# Substitutions in a minibinder against a PIN family toxin

The binder covers a mostly helical surface of a PIN family toxin from Cytophagales, part of a toxin-antitoxin system. Aromatic and aliphatic side chains run through this surface, with glutamates along its edges. Every structure and binding outcome described here is a computer prediction, not a measurement.

Target sequence: MNQPTVLDTNTLVSTIILPRSVPARAYQKAIDRGELVVSESTLAELYDVLQRSKFDKYVSLEKRLFFYAELAEIAIHVPITHTSTACRDPKDNKFLELALSASASFIISGDSDLLILHPFQGVAILSPADYLLN

Starting binder, 81 residues: GRRRRRRRIRRVFFEQFRRAYRNFKRAMRRNGRRFRYDFDDDDDDDDDFYSRFSDNEARAARAFIAEVRRLFRRYRRAMRR

Computed backbone of the complex, before any changes:
Amino acid sequence: MNQPTVLDTNTLVSTIILPRSVPARAYQKAIDRGELVVSESTLAELYDVLQRSKFDKYVSLEKRLFFYAELAEIAIHVPITHTSTACRDPKDNKFLELALSASASFIISGDSDLLILHPFQGVAILSPADYLLN
Amino acid sequence: GRRRRRRRIRRVFFEQFRRAYRNFKRAMRRNGRRFRYDFDDDDDDDDDFYSRFSDNEARAARAFIAEVRRLFRRYRRAMRR
């Protein structure tokens, strides 16, 4: 794994909701390179969001659950060995902790609260569009 | 503490979830199909997810979804404590 890559929850949700979007292409790049990393807490947040009924009108629950199942199978699961409190929103610290624990090269996010931390302890925090240019 | 308990609950949930998906993939292989979900296959979107499967395959897919919903309910109860 050359450049371990963290995708935030909104980027992953955008992938299944809008499969031809820039976030979906970033997801595909990370998966194709075998570089997507996840933790227990990032997977738990993703599942909690993906099961919400508000998405039923865009993509069926079955498609969202199969997407999650395949993602969980192909992603690299990383135990958390670092803590961080650098985010303005504490629930976003899990992405920093995962990136540090995985020795990640990238965190991919459209969230300005994460993007303003770039670069973070050797981790590049990039939008999906910028990640695609790498 | 509470943080350690939540990690254990998550770990158990993910172990059971991954096993359910493996069981589904085994059932698909017994029906001659190597299943891989393709999220960007927006072909027609007929509204029936199950129409892409034979009857035996659809039964396996429904069983997977039912098991996942059951596991999620248990997980939610455990996380409420």
């Amino acid at each position: 794994m050359n450049q371990p890559t963290v995708l935030d929850t909104n980027t992953l949700v955008s992938t299944i909701i809008l499969p031809r979007s820039v976030p979906a292409r970033a997801y595909q790049k990370a998966i194709d390179r075998g570089e997507l990393v996840v933790s227990e807490s990032t997977l738990a947040e993703l599942y909690d969001v993906l099961q919400r009924s508000k998405f039923d009108k865009y993509v069926s629950l079955e498609k969202r659950l199969f997407f999650y199942a395949e993602l969980a199978e192909i992603a690299i699961h990383v135990p958390i060995t670092h803590t961080s409190t650098a985010c303005r929103d504490p629930k976003d610290n899990k992405f920093l902790e995962l990136a540090l624990s995985a020795s990640a090269s990238f965190i991919i996010s459209g969230d300005s609260d994460l993007l303003i931390l770039h670069p973070f302890q050797g981790v590049a925090i990039l939008s999906p569009a910028d990640y695609l240019l790498n | 503490g509470r943080r350690r308990r939540r990690r254990r609950i998550r770990r158990v949930f993910f172990e059971q979830f991954r096993r359910a998906y493996r069981n589904f993939k085994r059932a698909m292989r017994r029906n001659g199909r190597r299943f891989r979900y393709d999220f960007d296959d927006d072909d027609d979107d007929d509204d029936d997810f199950y129409s892409r499967f034979s009857d035996n395959e659809a039964r396996a897919a429904r069983a997977f979804i039912a098991e996942v919903r059951r596991l999620f309910r248990r997980y939610r109860r455990a996380m409420r404590r």

The binder has two helices joined by a long, aspartate-rich loop. Helix 1 runs from target E40 and Y47 toward E73, the loop reaches target P19, K63 and F67, and helix 2 lies against target L65 and Y47. Each mutant is built from, and compared with, the best design so far.

## K25L and I65V

The predicted verdict on K25L with I65V is strongly detrimental. Binder K25 in helix 1 forms salt bridges with target E70 and E73, which leucine cannot replace. In helix 2, the shorter V65 keeps target E62 but loses L65 and F66, and binder F14 also sheds contacts. Lost charge pairing is a plausible cause, though neither substitution is isolated.

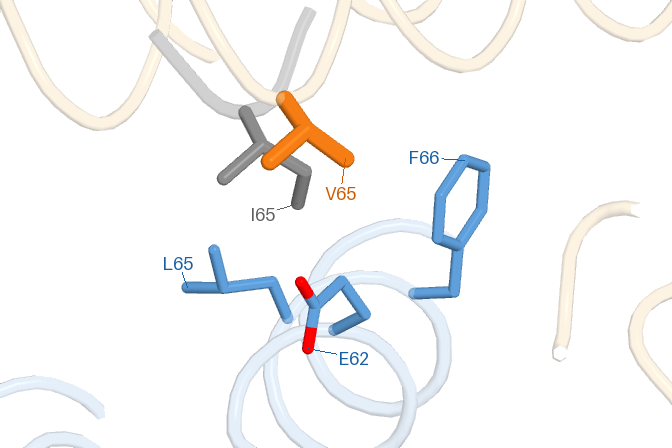
I65V beside target E62, L65 and F66, with the old side chain gray, the new one orange and target residues blue. The close-ups each come from a single predicted structure, whose polar contacts are dashed; the text goes by what most predictions agree on, which may be fewer bonds.

## F17V and F39V

With F17V and F39V, the complex is predicted to form about as readily. Valine at helix 1 position 17 keeps target Y68 but loses A69. At loop position 39 it keeps target T15, P19 and F67 but loses Y27. New contacts from binder Y37 to target I16 and binder R69 to target L61 may offset the smaller side chains. The starting design stays.

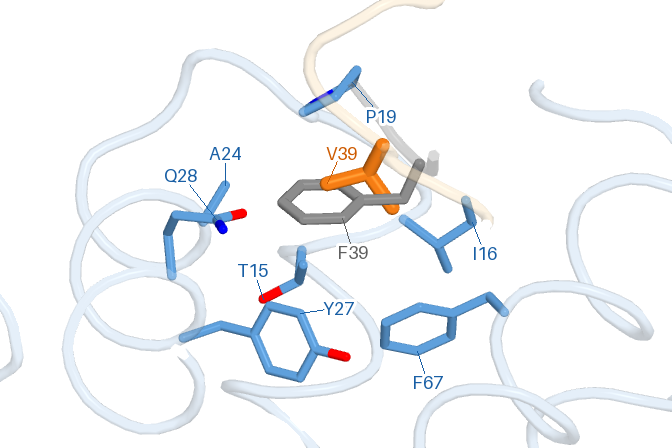
F39V among target T15, P19, Y27 and F67.

## R7M, F39L and R69Q

The R7M, F39L and R69Q mutant has far lower predicted affinity and no reliable placement on the target. Binder R7 and R69 only graze target E40 and L61 beforehand, while F39 fills the patch around target P19 and Y27. Since valine was tolerated at 39, losing the ring is an incomplete explanation, and the contacts leave the cause open.

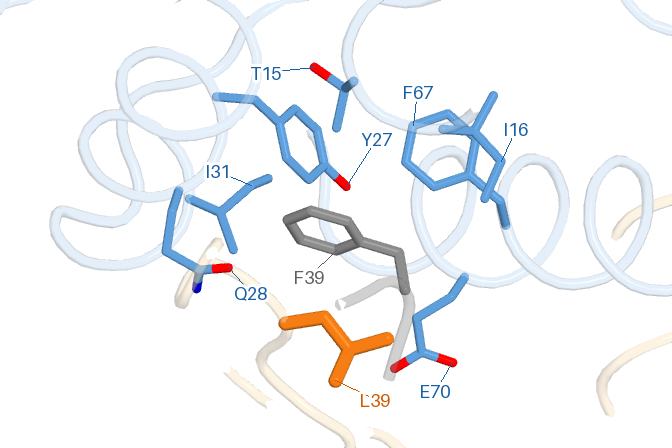
F39L near target T15, Y27 and F67, with the mutant laid onto the earlier pose.

## Y37F and D55P

Y37F with D55P is predicted to be beneficial, and both are carried forward. In the loop, F37 keeps the tyrosine's contacts with target K63, F66, F67 and E70 and adds I16. A ring without a hydroxyl may suit this largely nonpolar site. Helix 2 position 55 has no lasting target contact either way, but proline could alter the backbone, and binder R52 no longer sits near the like charge of target K63. The credit cannot be divided.

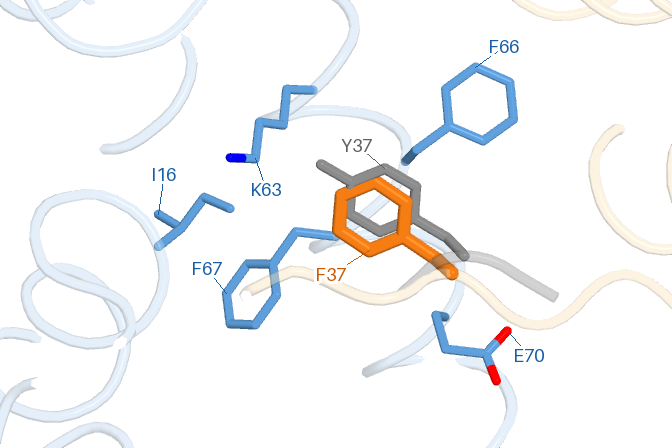
Y37F among target I16, K63, F66, F67 and E70.

## F39V, D42K and I65V

After F39V, D42K and I65V, the modelled complex forms about as readily, and none is kept. V39 retains target T15, P19 and F67 and gains I16, but gives up A24, Y27 and a backbone hydrogen bond to K63. In the loop, K42 brings a positive charge near target R20, and V65 again touches only target E62. The contacts do not explain why these losses cost so little.

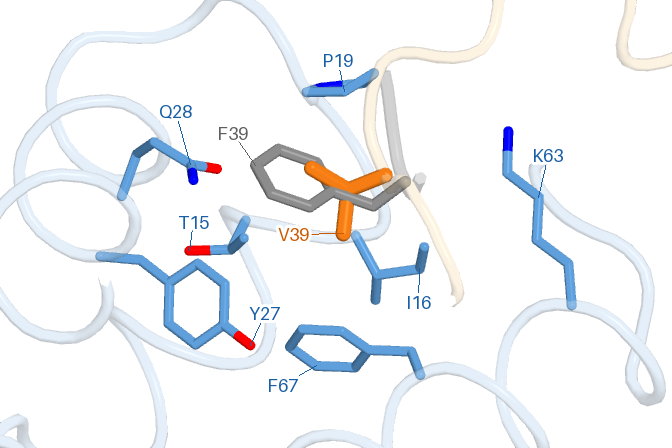
F39V among target T15, I16, P19, Y27 and F67.

## K25L, R36E and I65V

Predicted affinity is far lower for K25L, R36E and I65V, with no dependable pose. Here binder K25 only brushes target E70 and E73, while loop residue R36 makes a salt bridge with E70. The mutant strips both positive charges from this acidic edge and adds a negative one. That seems a likelier cause than shortening I65 over target L65 and F66, which the previous mutant tolerated.

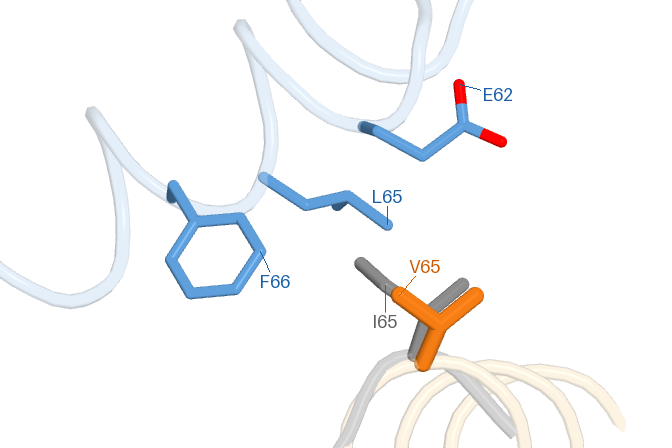
I65V near target E62, L65 and F66, with the mutant laid onto the earlier pose.

## F37W and Y50H

F37W with Y50H is computed to be severely detrimental, leaving the binder's position uncertain. Tryptophan may be too bulky for the space F37 occupies among target I16, K63, F66 and F67. Histidine also replaces the loop tyrosine resting on target E62, so either substitution could be responsible.

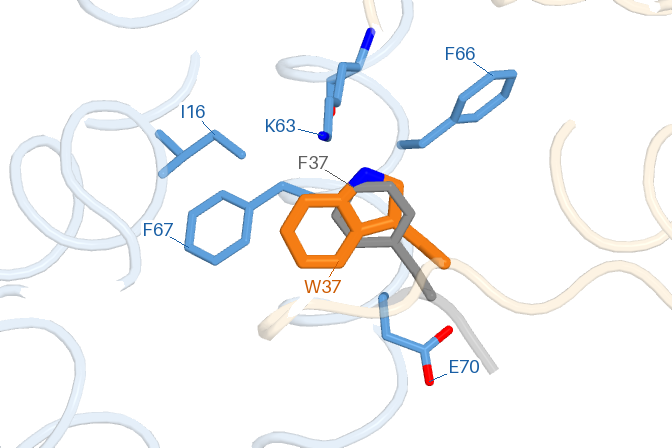
F37W with target I16, K63, F66, F67 and E70.

## F13Y, F37M and D43E

With F13Y, F37M and D43E, the complex is expected to form less readily. Y13 in helix 1 loses the phenylalanine's contact with target Y47, and E43 loses the aspartate's faint touch on target P19 and K63. M37 holds only target F66, while nearby binder F39 slips off target T15, P19 and A24. A flexible chain may anchor the loop less well than a flat ring.

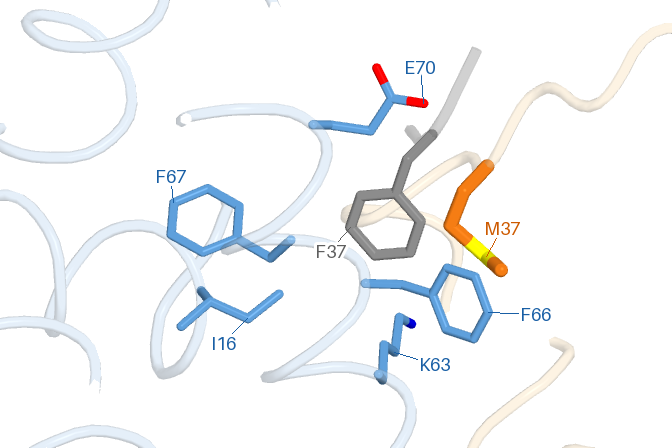
F37M with target I16, K63, F66, F67 and E70.

## D46S, I65V and V68A

The D46S, I65V and V68A mutant has far higher predicted affinity and becomes the best design so far. S46 removes a loop charge that only grazed target Y58. V65 keeps just target E62, and A68 still meets target L65. Binder R18 gains a salt bridge with target E73. Smaller helix 2 side chains may let the binder settle differently, but I65V has also appeared in neutral and much poorer mutants and cannot take the credit alone.

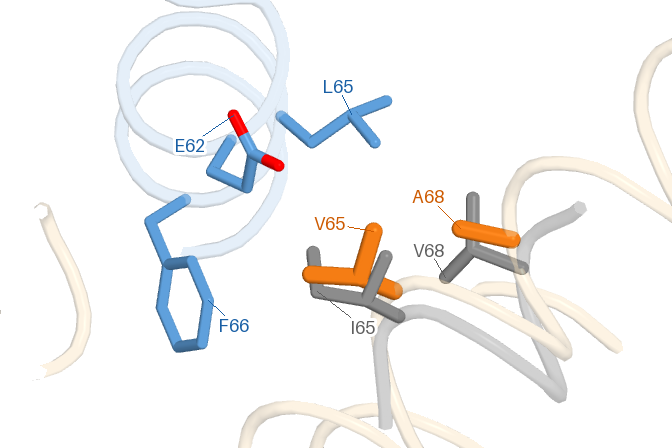
I65V and V68A beside target E62, L65 and F66.

## D42E and F49K

The predicted effect of D42E with F49K is heavily detrimental. Both loop substitutions create salt bridges, E42 with target R20 and K49 with target E62. However, position 49 loses its packing against target K63 and F66, and binder Y50 leaves target E62. The new charge pairs apparently cannot replace the aromatic packing.

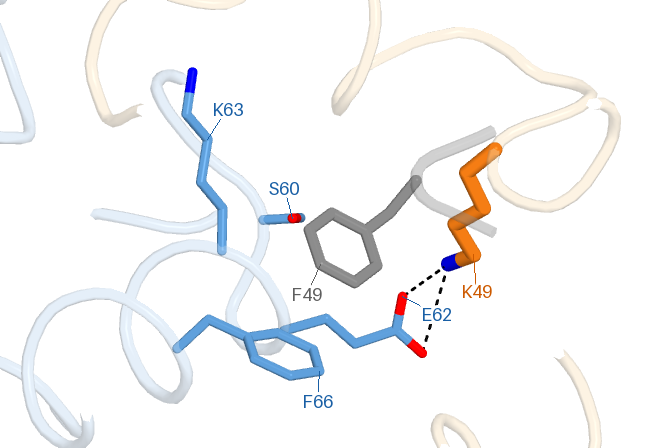
F49K near target S60, E62, K63 and F66.

## R7N and F49S

Upon R7N and F49S, the complex is predicted to form far less readily. Position 7 grazes target E40 before and after, whereas S49 loses all the ring's steady contacts, with target E62, K63 and F66. The bridge from binder R18 to target E73 also goes. Two different polar replacements now point to a need for hydrophobic bulk at 49, although each came with another substitution.

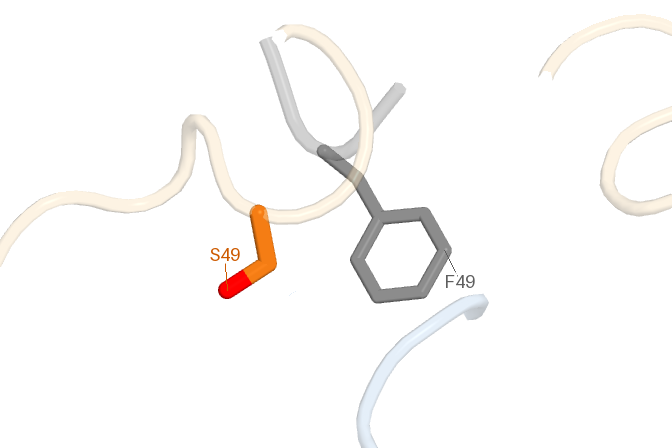
F49S, with the old binder laid onto the new pose and no target residue near enough to draw.

## F14I and F72Y

Predicted affinity is higher with F14I and F72Y, and both are carried forward. In helix 1, I14 keeps target E40 and L43 but releases A44. In helix 2, Y72 preserves the packing on target Y47 and Q51, and its hydroxyl allows a hydrogen bond to D48. Binder R18 and V65 also gain target A72 and L65, respectively. The gain could come from the hydrogen bond, the repacking or both.

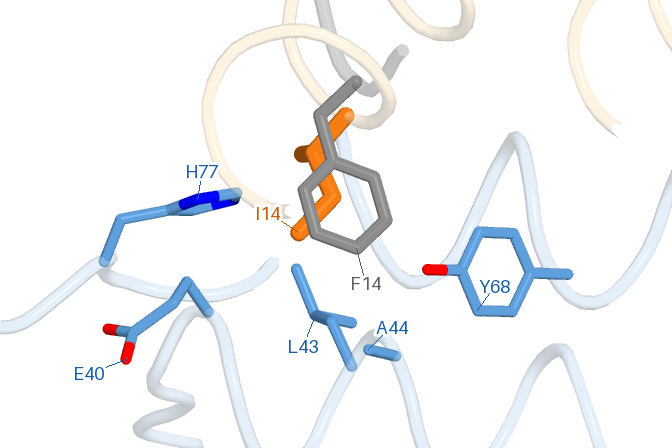
F14I near target E40, L43, A44, Y68 and H77.

## F39V and D40S

F39V with D40S receives a strongly detrimental prediction, and the binder shifts on the target. V39 keeps only target F67, losing T15, P19, Y27 and Q28, while S40 gives up the salt bridge to target R20. F39V was tolerated in earlier designs that kept D40, so removing the neighboring anchors together may be what loosens the loop.

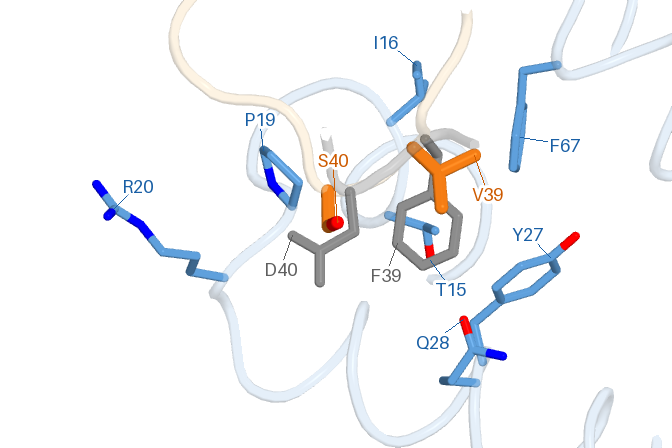
F39V and D40S near target T15, P19, R20, Y27 and F67.

## F17V and N31L

With F17V and N31L, the modelled complex forms far less readily and has no trustworthy pose. The F17 ring being replaced covers target Y47, Y68 and A69, while N31 in helix 1 makes no lasting target contact. Because F17V was tolerated earlier, the contacts alone do not account for so large a drop.

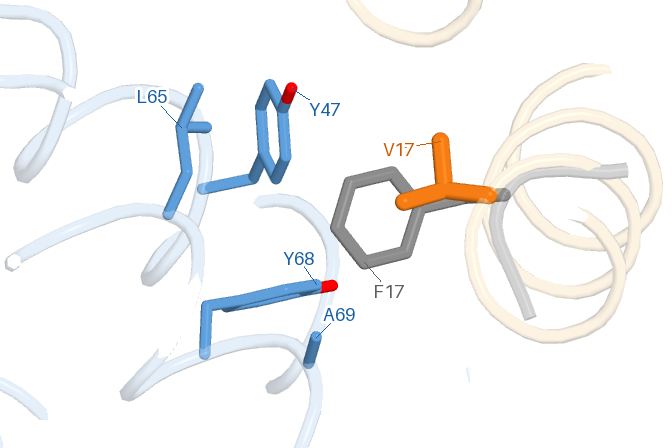
F17V near target Y47, L65, Y68 and A69, with the mutant laid onto the earlier pose.

## E15R and F17V

The E15R and F17V mutant has similar predicted affinity and is not kept. Helix 1 position 15 stays clear of the target with either charge. V17 retains target Y47 and Y68 but loses A69, and helix 2 adjusts, gaining a backbone hydrogen bond from binder A68 to target Y47. This suggests that N31L, alone or in combination, caused the previous drop.

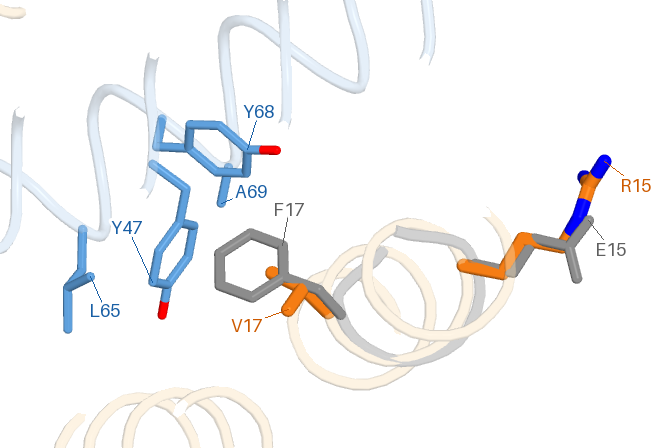
E15R and F17V, with target Y47, L65, Y68 and A69.

## F35Y, D43H and Y72G

F35Y, D43H and Y72G together are predicted to be inconsequential, and none is kept. In the loop, Y35 still rests on target F66, and H43, like the aspartate, has no steady contact. G72 loses target Q51 and the hydrogen bond to D48, and only skims Y47. Gains elsewhere, including a hydrogen bond from binder R18 to the backbone of target A72, may compensate. The tyrosine therefore looks dispensable in this combination.

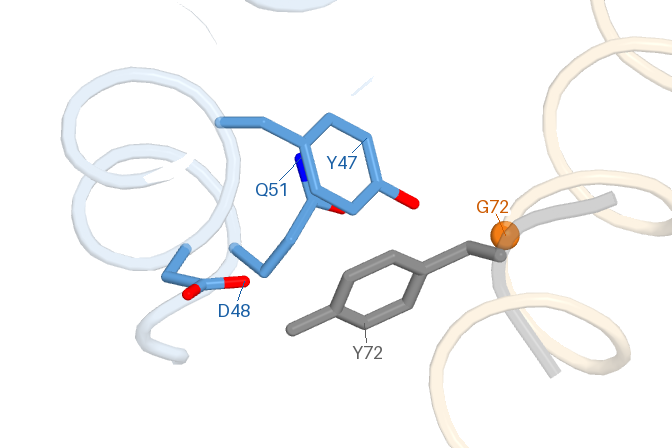
Y72G beside target Y47, D48 and Q51.

## The best design

The best design overall carries F14I, Y37F, D46S, D55P, I65V, V68A and F72Y. Its interface is modelled with confidence, and its predicted binding is far better than that of the start.

Final sequence: GRRRRRRRIRRVFIEQFRRAYRNFKRAMRRNGRRFRFDFDDDDDDSDDFYSRFSPNEARAARAFVAEARRLYRRYRRAMRR

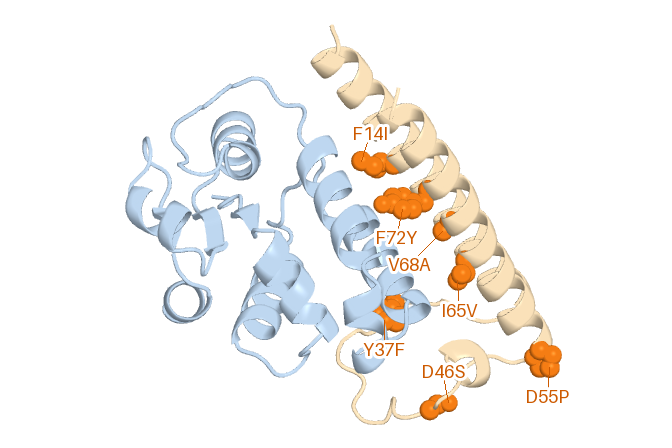
The whole final complex, with the target pale blue, the binder pale orange and side chains that differ from the start as orange spheres.

## What this target wants

The predictions favor aromatic packing around target F66, supplied by binder Y21, F24, F35, F37, F49 and F64. Phenylalanine is favored at 37 and 49: mutants with tryptophan or methionine at 37, or lysine or serine at 49, all fare worse. Binder F17 and F39 cover the patches around target Y68 and P19, and accept valine only in some combinations.

The favored design matches charges around this core. Binder R18, R22 and K25 pair with target E70 and E73, with R36 alongside, while binder D40 and D42 pair with target R20 and D44 with target K63. Smaller aliphatic side chains suit binder positions 14, 65 and 68 in the combinations kept, and Y72 offers an apparently optional hydrogen bond.

The predictions argue against removing positive charge opposite target E70, trading the ring at 49 for a salt bridge, or weakening positions 39 and 40 together. Every mutant combines substitutions, so each of these single-position preferences remains an inference.